Designing a nanobody against a Streptomyces activator domain

The target was a Streptomyces protein containing a bacterial transcriptional activator domain, and the sequence used may be just one domain of it. The site was a largely helical surface with adjoining loops, mixing hydrophobic and charged side chains.

Target sequence: MRGRPFSGADLTWAAARIQEMLVRITDVAHTLATWHRTAPRPDLTAARRVVTRGLDIDDSAEILYQDWMLIENQAGNRAGVSAAYETLRTVNQRLEIGMEGETEKVFDTIMSRTAS

Starting nanobody sequence: QVQLAETGGGLVQPGGARTLSCAASESNVILLLMGWYRQAPGKPRELVAEIALDGETNYGDSLKGRFTISRDNAANTVNLQMNNLAPEDTALYYCNAYRVSRGTVYQYWGQGTQVTVSS

In silico complex, binder last:
């Protein structure tokens, strides 16, 4: 049986430590990806790599998809923005959870930008 | 696909020391938790020690103070230093590890290494 790694009833030391480390890994990945993207000389390849590695560990970490969309937008890659959004949609469907409002705002803001 | 390989078992005299080592087949995967369990014949498997990626440790109740766990995160290697060994420490010692990939927890076990404390 497969499922999410941390149920609400799982209070073992191992389960708690795994959950805490997932939160920390996500926070570090978000912080580092933001730094790479917003540095004086942005390194979007490094930013993308950091996000990808974070998502390989926890593909439900919605903030990292927001980072991914922002990275691709800064790279001028609108197809990449759509791919990041759709990837999250697929993951959320598999996990039976909804998209966060902030994610929708990020996506809509990026995709509504035109030469208007 | 992670495979765990234990080394360091064998025969030891009472009061002696031994270090067990366990290496994961993949050094570029992240193992959030690594540890050791043991099982003596006719007894249930029990926790010996575990260590998280950030270095936090947890020891089995009966083992506190005699055993020390450590890990090398770059190599995905975990070691168990066992001191002041007694006949009741005779068991098959199993390495285990937890990998989280795409939100799913995977647990892996080694084949075990025998530690025998002679009387």
């Amino acid at each position: 049986m497969r499922g999410r790694p941390f149920s609400g009833a799982d209070l073992t030391w191992a389960a708690a430590r795994i959950q805490e480390m997932l939160v920390r890994i996500t926070d570090v990945a978000h912080t580092l990806a933001t730094w790479h993207r917003t540095a004086p000389r942005p390194d979007l390849t490094a930013a993308r790599r950091v996000v990808t590695r974070g998502l390989d560990i926890d593909d439900s970490a919605e903030i990292l998809y927001q980072d991914w969309m922002l990275i691709e937008n800064q790279a001028g890659n609108r197809a990449g923005v759509s791919a990041a959004y759709e990837t999250l949609r697929t993951v959320n469907q598999r996990l039976e959870i909804g998209m966060e409002g902030e994610t929708e705002k990020v996506f809509d803001t990026i995709m509504s930008r035109t030469a208007s | 696909q992670v495979q765990l390989a234990e080394t360091g078992g064998g025969l030891v005299q009472p009061g002696g020391a031994r270090t067990l080592s366990c290496a994961a087949s993949e050094s570029n995967v992240i193992l959030l938790l690594m540890g050791w369990y043991r099982q003596a014949p006719g007894k249930p498997r029990e926790l010996v020690a575990e260590i998280a990626l950030d270095g936090e440790t947890n020891y089995g109740d009966s083992l506190k103070g005699r055993f020390t766990i450590s890990r090398d995160n770059a190599a995905n290697t975990v070691n168990l230093q066992m001191n002041n060994l007694a006949p009741e420490d005779t068991a098959l010692y199993y390495c285990n590890a937890y990998r989280v990939s795409r939100g799913t927890v995977y647990q892996y076990w080694g084949q075990g290494t025998q530690v025998t404390v002679s009387s």

Numbering runs sequentially along each chain, without an antibody scheme. All structures and binding changes were computed, and none was checked by measurement.

In the starting model, the binder's CDR1 lay against target Trp13, Ala14, Ile18, Leu22 and Ile57. CDR2 met target Trp13, Arg17, Met21 and Arg24, while CDR3 reached from target Ile18 and Leu22 to the stretch between Asp56 and Asp59. Each design was made from the best design so far and compared with it.

Lysine in place of Glu50, glutamate in place of Asp54, glutamine in place of Ser101 and arginine in place of Tyr106 probably left the binder holding the target far less tightly. In CDR2, Glu50 had rested on target Trp13, and Asp54 had formed salt bridges with target Arg17 and Arg24. The two CDR3 residues had made little contact. No reliable pose emerged, so the cause was uncertain, and the starting design stayed.

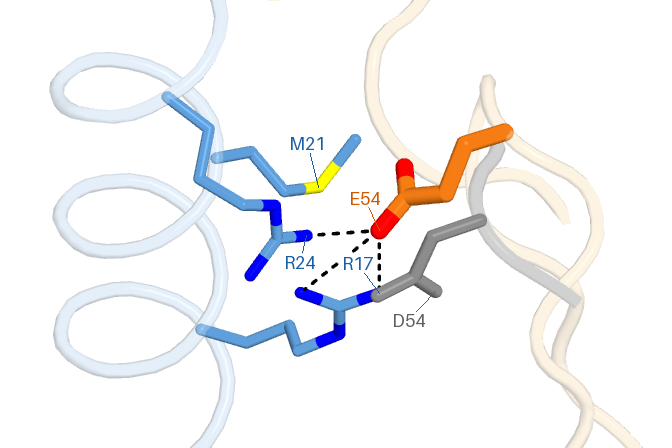
Glutamate in place of Asp54 near target Arg17, Met21 and Arg24, with the old side chain gray, the new one orange and target residues blue. Throughout, dashed lines are the polar contacts of just the one model drawn; a bond that most other predictions lack is treated as absent in the text.

The variant with proline in place of Leu32 and lysine in place of Arg102 was predicted to reduce affinity. Leu32, in CDR1, had covered target Ile18 and Leu22. Arg102, in CDR3, had made backbone hydrogen bonds with target Asp56 and Ile57 and a salt bridge with Asp59. The variant could not be placed confidently and was dropped. Proline may have distorted CDR1, or lysine may have paired less well.

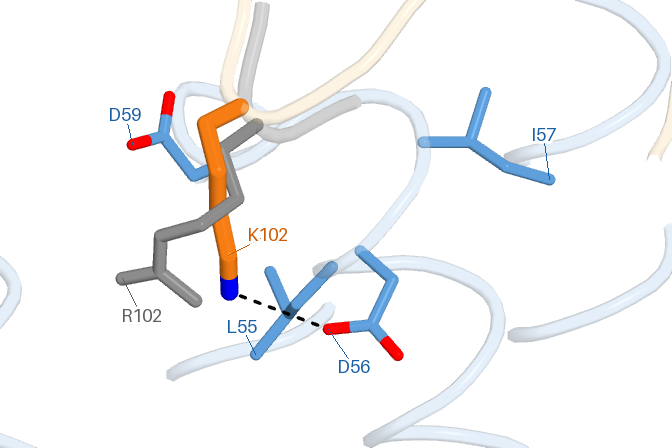
Lysine in place of Arg102, beside target Asp56, Ile57 and Asp59.

Next came histidine in place of Glu56 and glycine in place of Ser101, giving a binder modelled as looser than the best design so far. Glu56, in CDR2, had lain against target Arg17, while Ser101 only grazed the target. The new pose was uncertain, but losing an acid beside arginine or loosening CDR3 could have cost binding. Neither mutation was kept.

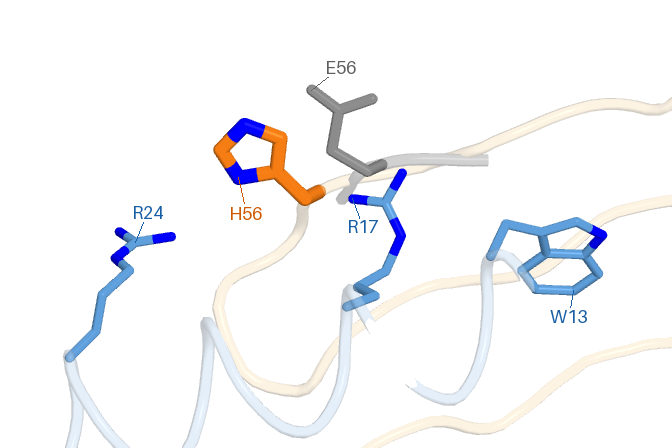
Histidine in place of Glu56, with target Trp13, Arg17 and Arg24.

Aspartate in place of Glu50, glutamate in place of Ala52, threonine in place of Ser101 and leucine in place of Gly103 probably weakened binding greatly. Ala52, in CDR2, had sat against target Met21, an awkward neighbour for a charge. Gly103, in CDR3, had bonded backbone to backbone with target Ile57, perhaps in a shape that leucine resists. The design had no dependable pose and was discarded.

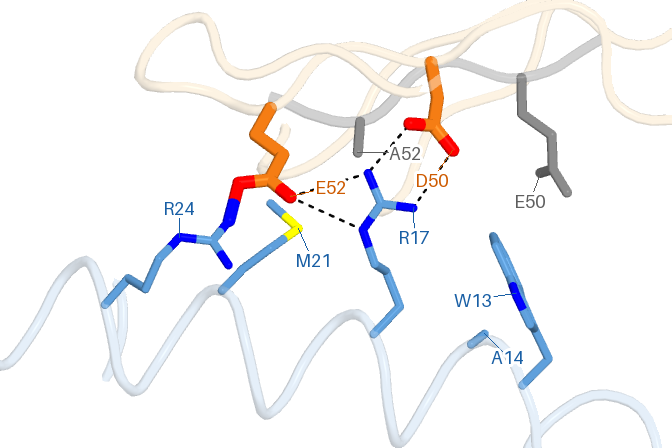
Glutamate in place of Ala52 and aspartate in place of Glu50, near target Trp13, Arg17 and Met21.

The combination of alanine in place of Leu53, leucine in place of Glu56, asparagine in place of Gly103 and tryptophan in place of Val105 caused a large predicted loss of affinity. Leu53 and Val105 had only brushed the target, whereas Glu56 and Gly103 had engaged target Arg17 and Ile57. Those two were plausible causes, though no credible complex was available to show it. All four were dropped.

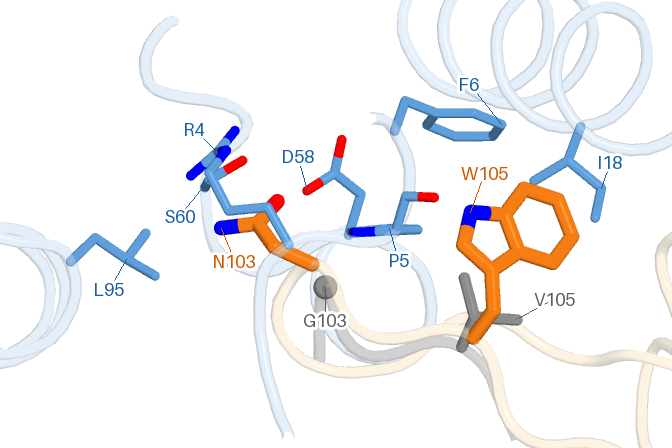
Tryptophan in place of Val105 and asparagine in place of Gly103, overlaid on the earlier pose near target Pro5, Phe6 and Asp58.

The next design tested phenylalanine in place of Leu53, lysine in place of Glu56, arginine in place of Tyr98 and aspartate in place of Arg102, and was computed to be a looser binder. It put a positive charge where Glu56 had met target Arg17, a negative one where Arg102 had paired with target Asp59, and a charge where CDR3's Tyr98 had covered target Ile18. Any of these might have hurt. Its placement was unresolved, and it was set aside.

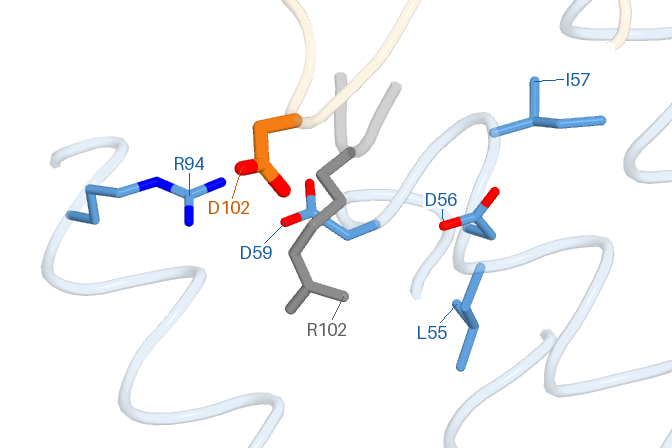
Aspartate in place of Arg102, overlaid on the earlier pose beside target Asp56, Asp59 and Arg94.

Phenylalanine in place of Leu32 and leucine in place of Asn58 probably left the binder much less tightly bound. The ring may have been too bulky for Leu32's spot against target Ile18 and Leu22, or CDR2 may have needed Asn58 against target Trp13. No trustworthy pose distinguished these possibilities, and the starting design remained.

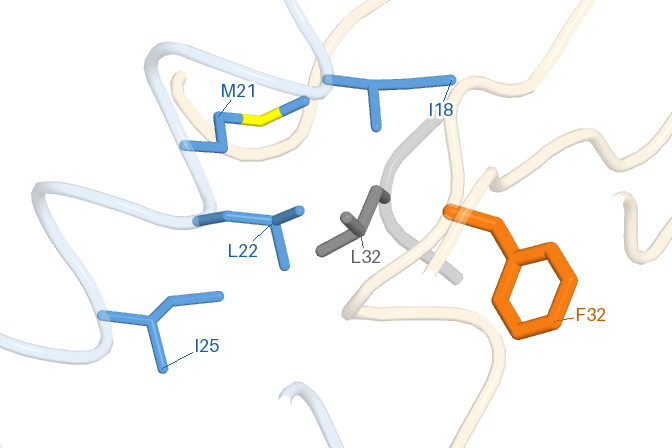
Phenylalanine in place of Leu32, overlaid on the earlier pose by target Ile18, Met21 and Leu22.

The variant with isoleucine in place of Leu33 and leucine in place of Tyr98 was predicted to enhance affinity. In CDR1, position 33 kept target Trp13 and exchanged Ala14 for Ile18. Leu98 kept target Ile18 and added Phe6. Binder Arg102 gained a salt bridge to target Asp56, although Ile30 and Leu32 lost contact with target Ile57 and Leu22, respectively. A better fit around target Ile18 may have helped, but neither mutation could be credited alone. Both were carried forward.

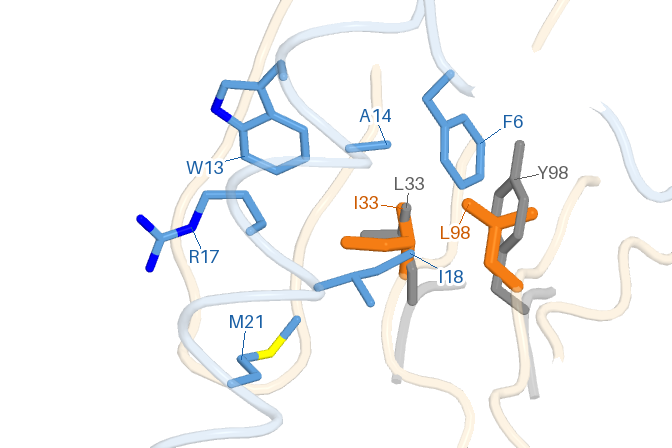
Isoleucine in place of Leu33 and leucine in place of Tyr98, with target Phe6, Trp13 and Ile18.

Leucine in place of Ala52 and methionine in place of Thr57 came next, and the result was modelled as a far looser binder than the best design so far. Ala52 had nestled against target Arg17 and Met21, while Thr57, also in CDR2, scarcely met target Trp13. Crowding at position 52 was a reasonable guess, though the variant found no convincing pose. It was dropped.

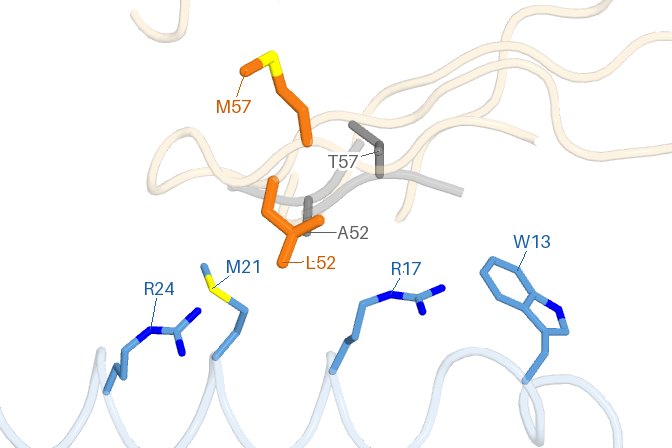
Leucine in place of Ala52 and methionine in place of Thr57, near target Trp13, Arg17 and Met21.

Tryptophan in place of Arg102 probably left the binder holding the target about as tightly. Arginine's salt bridges with target Asp56 and Asp59 disappeared, as did backbone bonds from CDR3 to target Asp56 and Ile57. Tryptophan instead hydrogen-bonded to target Asp59 and lay against Arg94, and CDR1 regained some packing. The trade appeared even, so arginine stayed.

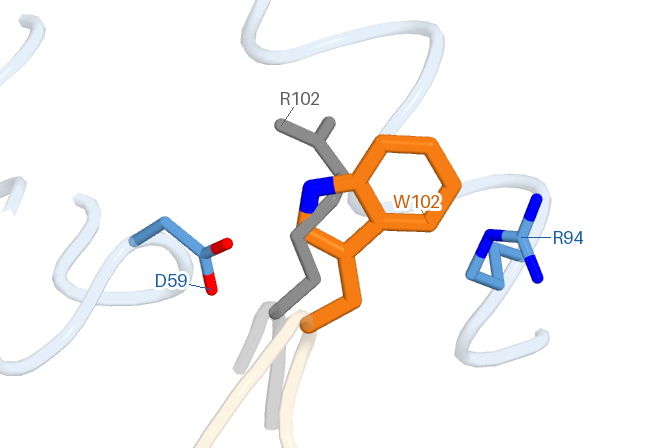
Tryptophan in place of Arg102 beside target Asp59 and Arg94, with the old binder overlaid on the new pose.

The variant with valine in place of Ile33 was predicted to be roughly neutral for affinity. The shorter side chain only skimmed target Trp13 and Ile18, where isoleucine had packed, but binder Ile30 recovered contact with target Ile57. Close packing at position 33 thus seemed dispensable here. Isoleucine was retained.

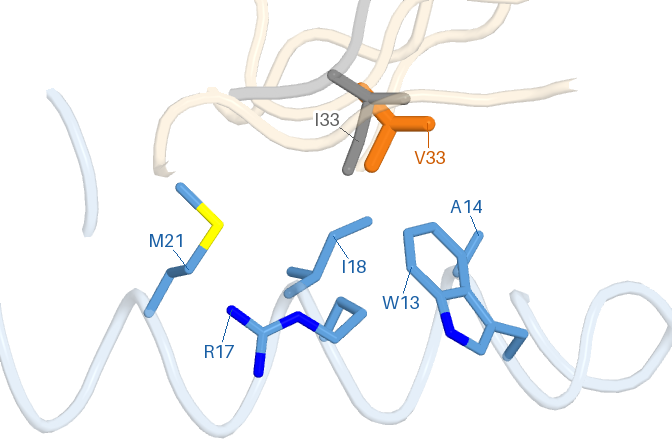
Valine in place of Ile33, with target Trp13, Ala14 and Ile18.

With phenylalanine in place of Thr57, leucine in place of Val100, proline in place of Ser101 and phenylalanine in place of Tyr106, the binder was computed to be far looser. Position 100, in CDR3, kept target Leu22 but moved from Ile57 to Asp58, and Phe106 reached target Arg4 and Pro5. Binder Arg102 lost its backbone bond to target Ile57 and its salt bridge to Asp59, perhaps because the neighbouring proline reshaped the loop. The design was discarded despite its new contacts.

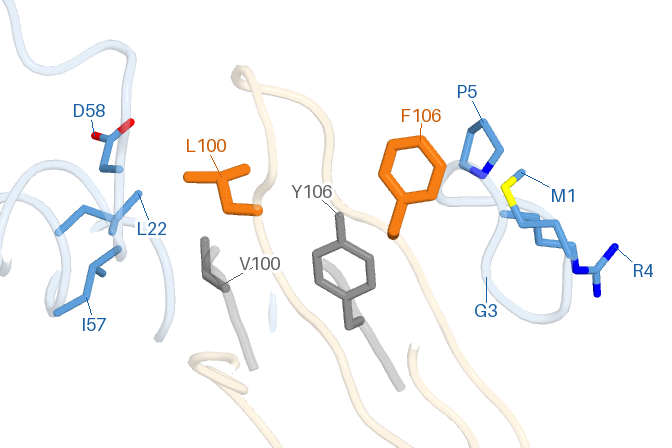
Leucine in place of Val100 and phenylalanine in place of Tyr106, with target Arg4, Pro5, Leu22 and Asp58.

Threonine in place of Ile30, phenylalanine in place of Leu32, glutamine in place of Ile51 and glutamate in place of Asp54 probably weakened binding a great deal. Ile30 and Ile51 had been marginal, but Leu32 had covered target Ile18 and Met21, and Asp54 had bridged target Arg17 and Arg24. Lengthening either may have spoiled a close fit. No firm pose was found, and nothing was kept.

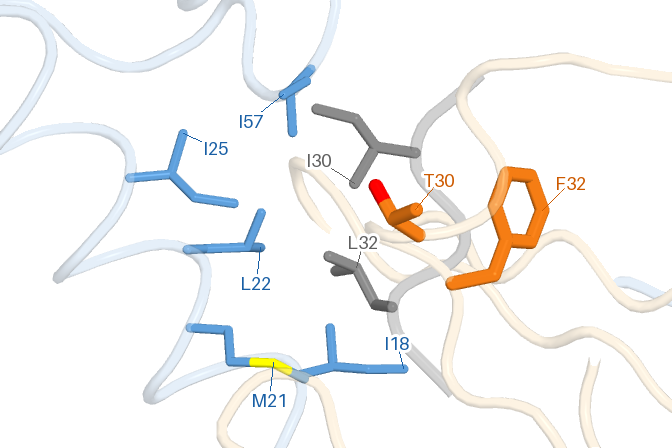
Phenylalanine in place of Leu32 and threonine in place of Ile30, overlaid on the earlier pose near target Ile18, Met21 and Ile57.

The variant with tyrosine in place of Leu98, isoleucine in place of Val100, lysine in place of Ser101 and tryptophan in place of Arg102 raised predicted affinity. Tyr98 covered target Ala14 and Ile18, and Ile100 met Leu22 and Asp58. Lys101 formed a salt bridge with target Asp59, while Trp102 hydrogen-bonded to that residue and spread across Thr90, Val91 and Arg94. Tryptophan alone had been neutral, so the gain presumably needed its neighbours, perhaps with lysine replacing arginine's lost charge. All four were carried forward.

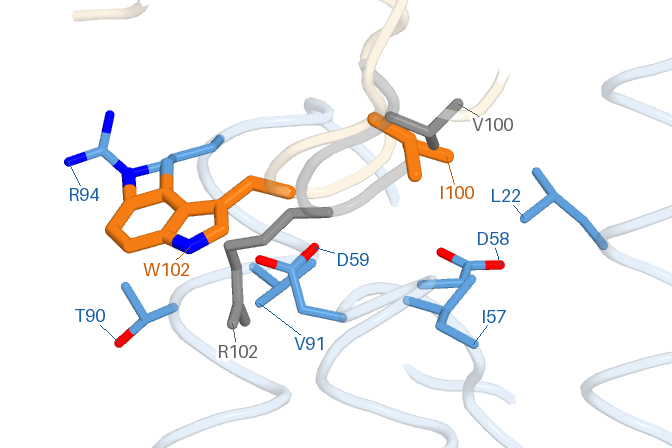
Tryptophan in place of Arg102 and isoleucine in place of Val100 near target Leu22, Asp59, Val91 and Arg94, with the old binder overlaid on the new pose.

Next were valine in place of Ile100, glutamate in place of Lys101, asparagine in place of Trp102 and glutamate in place of Thr104, yielding a binder modelled as looser than the best design so far. Val100 kept only target Leu22, and the other three made no lasting contact. Losing the salt bridge to target Asp59 and the ring's broad packing likely mattered, and the added acids may have been repelled by the target's aspartates. These mutations were dropped.

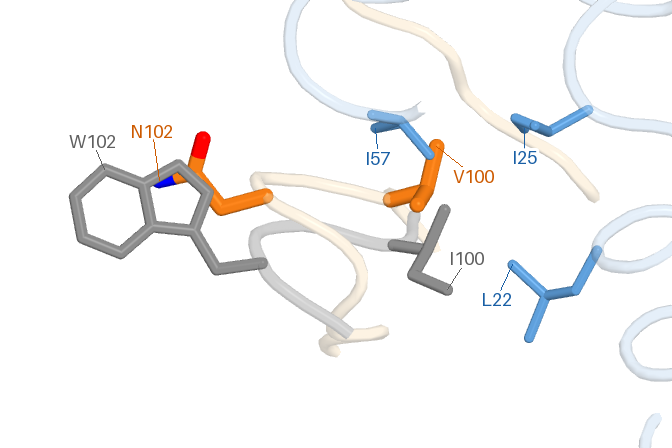
Asparagine in place of Trp102 and valine in place of Ile100, with target Leu22, Ile25 and Ile57 and the old binder overlaid on the new pose.

Arginine in place of Glu50 and tyrosine in place of Asn58 probably left the binder less tightly bound. Arg50 still lay on target Trp13, but Tyr58 hardly reached it. Binder Ala52 and Glu56 lost target Arg17, and Asp54 lost Met21, suggesting that the larger side chains disturbed how CDR2 sat. Neither was kept.

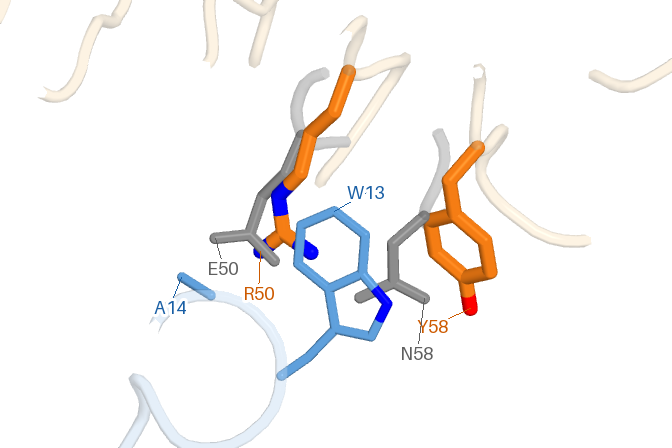
Arginine in place of Glu50 and tyrosine in place of Asn58, beside target Trp13 and Ala14.

The variant with arginine in place of Tyr106 was predicted to enhance affinity. Neither side chain at this CDR3 position held a steady target contact, but the pose shifted. Binder Leu32 regained target Met21 and Gly103 made a backbone hydrogen bond to target Asp59, while Lys101 lost its salt bridge and Ala52 and Trp102 lost some packing. The contacts did not clearly explain the gain. The mutation was carried forward, although it had also been part of the unsuccessful first design.

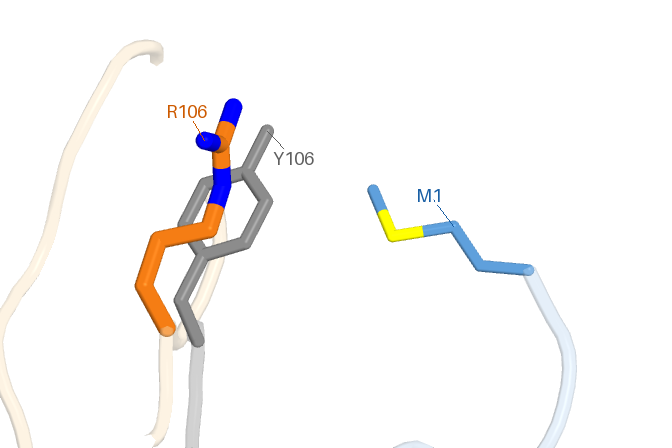
Arginine in place of Tyr106, with target Met1.

Arginine in place of Ile30 and serine in place of Gly103 gave a binder computed to be far looser than the best design so far. Ile30 had rested on target Asp56 and Ile57, and Gly103's backbone had bonded to target Asp59. Arginine may have fitted poorly, or serine may have strained the loop. The complex could not be modelled with confidence, and both were dropped.

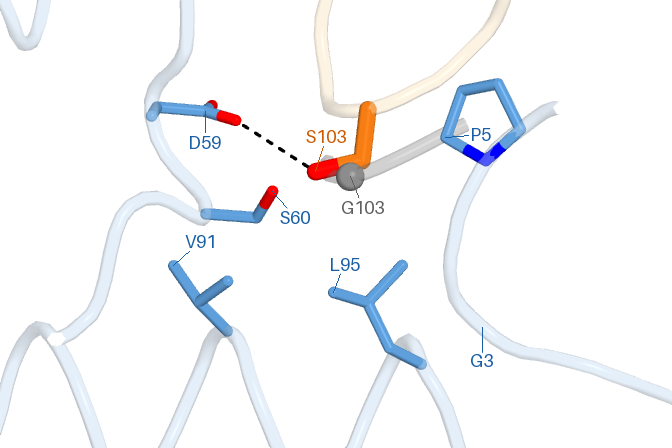
Serine in place of Gly103, near target Asp59, Ser60, Val91 and Leu95.

The best design overall carried isoleucine in place of Leu33, isoleucine in place of Val100, lysine in place of Ser101, tryptophan in place of Arg102 and arginine in place of Tyr106. It had a confidently modelled interface and was predicted to bind far more tightly than the start.

Final nanobody sequence: QVQLAETGGGLVQPGGARTLSCAASESNVILLIMGWYRQAPGKPRELVAEIALDGETNYGDSLKGRFTISRDNAANTVNLQMNNLAPEDTALYYCNAYRIKWGTVRQYWGQGTQVTVSS

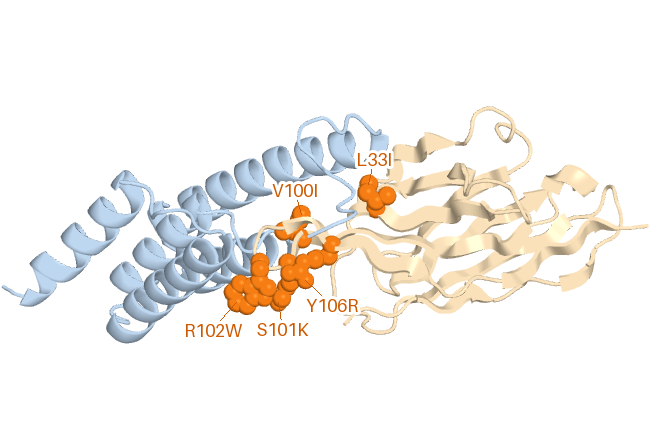
The whole final complex, with the target pale blue, the binder pale orange and side chains that differ from the start as orange spheres.

For this target, the predictions favored hydrophobic cover over Trp13, Ile18, Met21, Leu22 and Ile57. The binder supplied it with isoleucine at 30, leucine at 32, isoleucine or valine at 33, tyrosine or leucine at 98 and isoleucine at 100. They favored leaving CDR2 intact, with Asp54 and Glu56 facing the target's arginines, a small Ala52 against target Met21, and Glu50 and Asn58 on target Trp13. In CDR3, they favored tryptophan at 102 against target Thr90, Val91 and Arg94, in company with Ile100 and Lys101, plus glycine at 103 bonding to target Asp59 and arginine at 106.

They disfavored enlarging binder positions 32, 52 or 54, putting positive charge into CDR2, placing acids or proline at the tip of CDR3, and replacing Gly103. Those warnings all came from designs with several mutations, so each remains an inference about the individual position.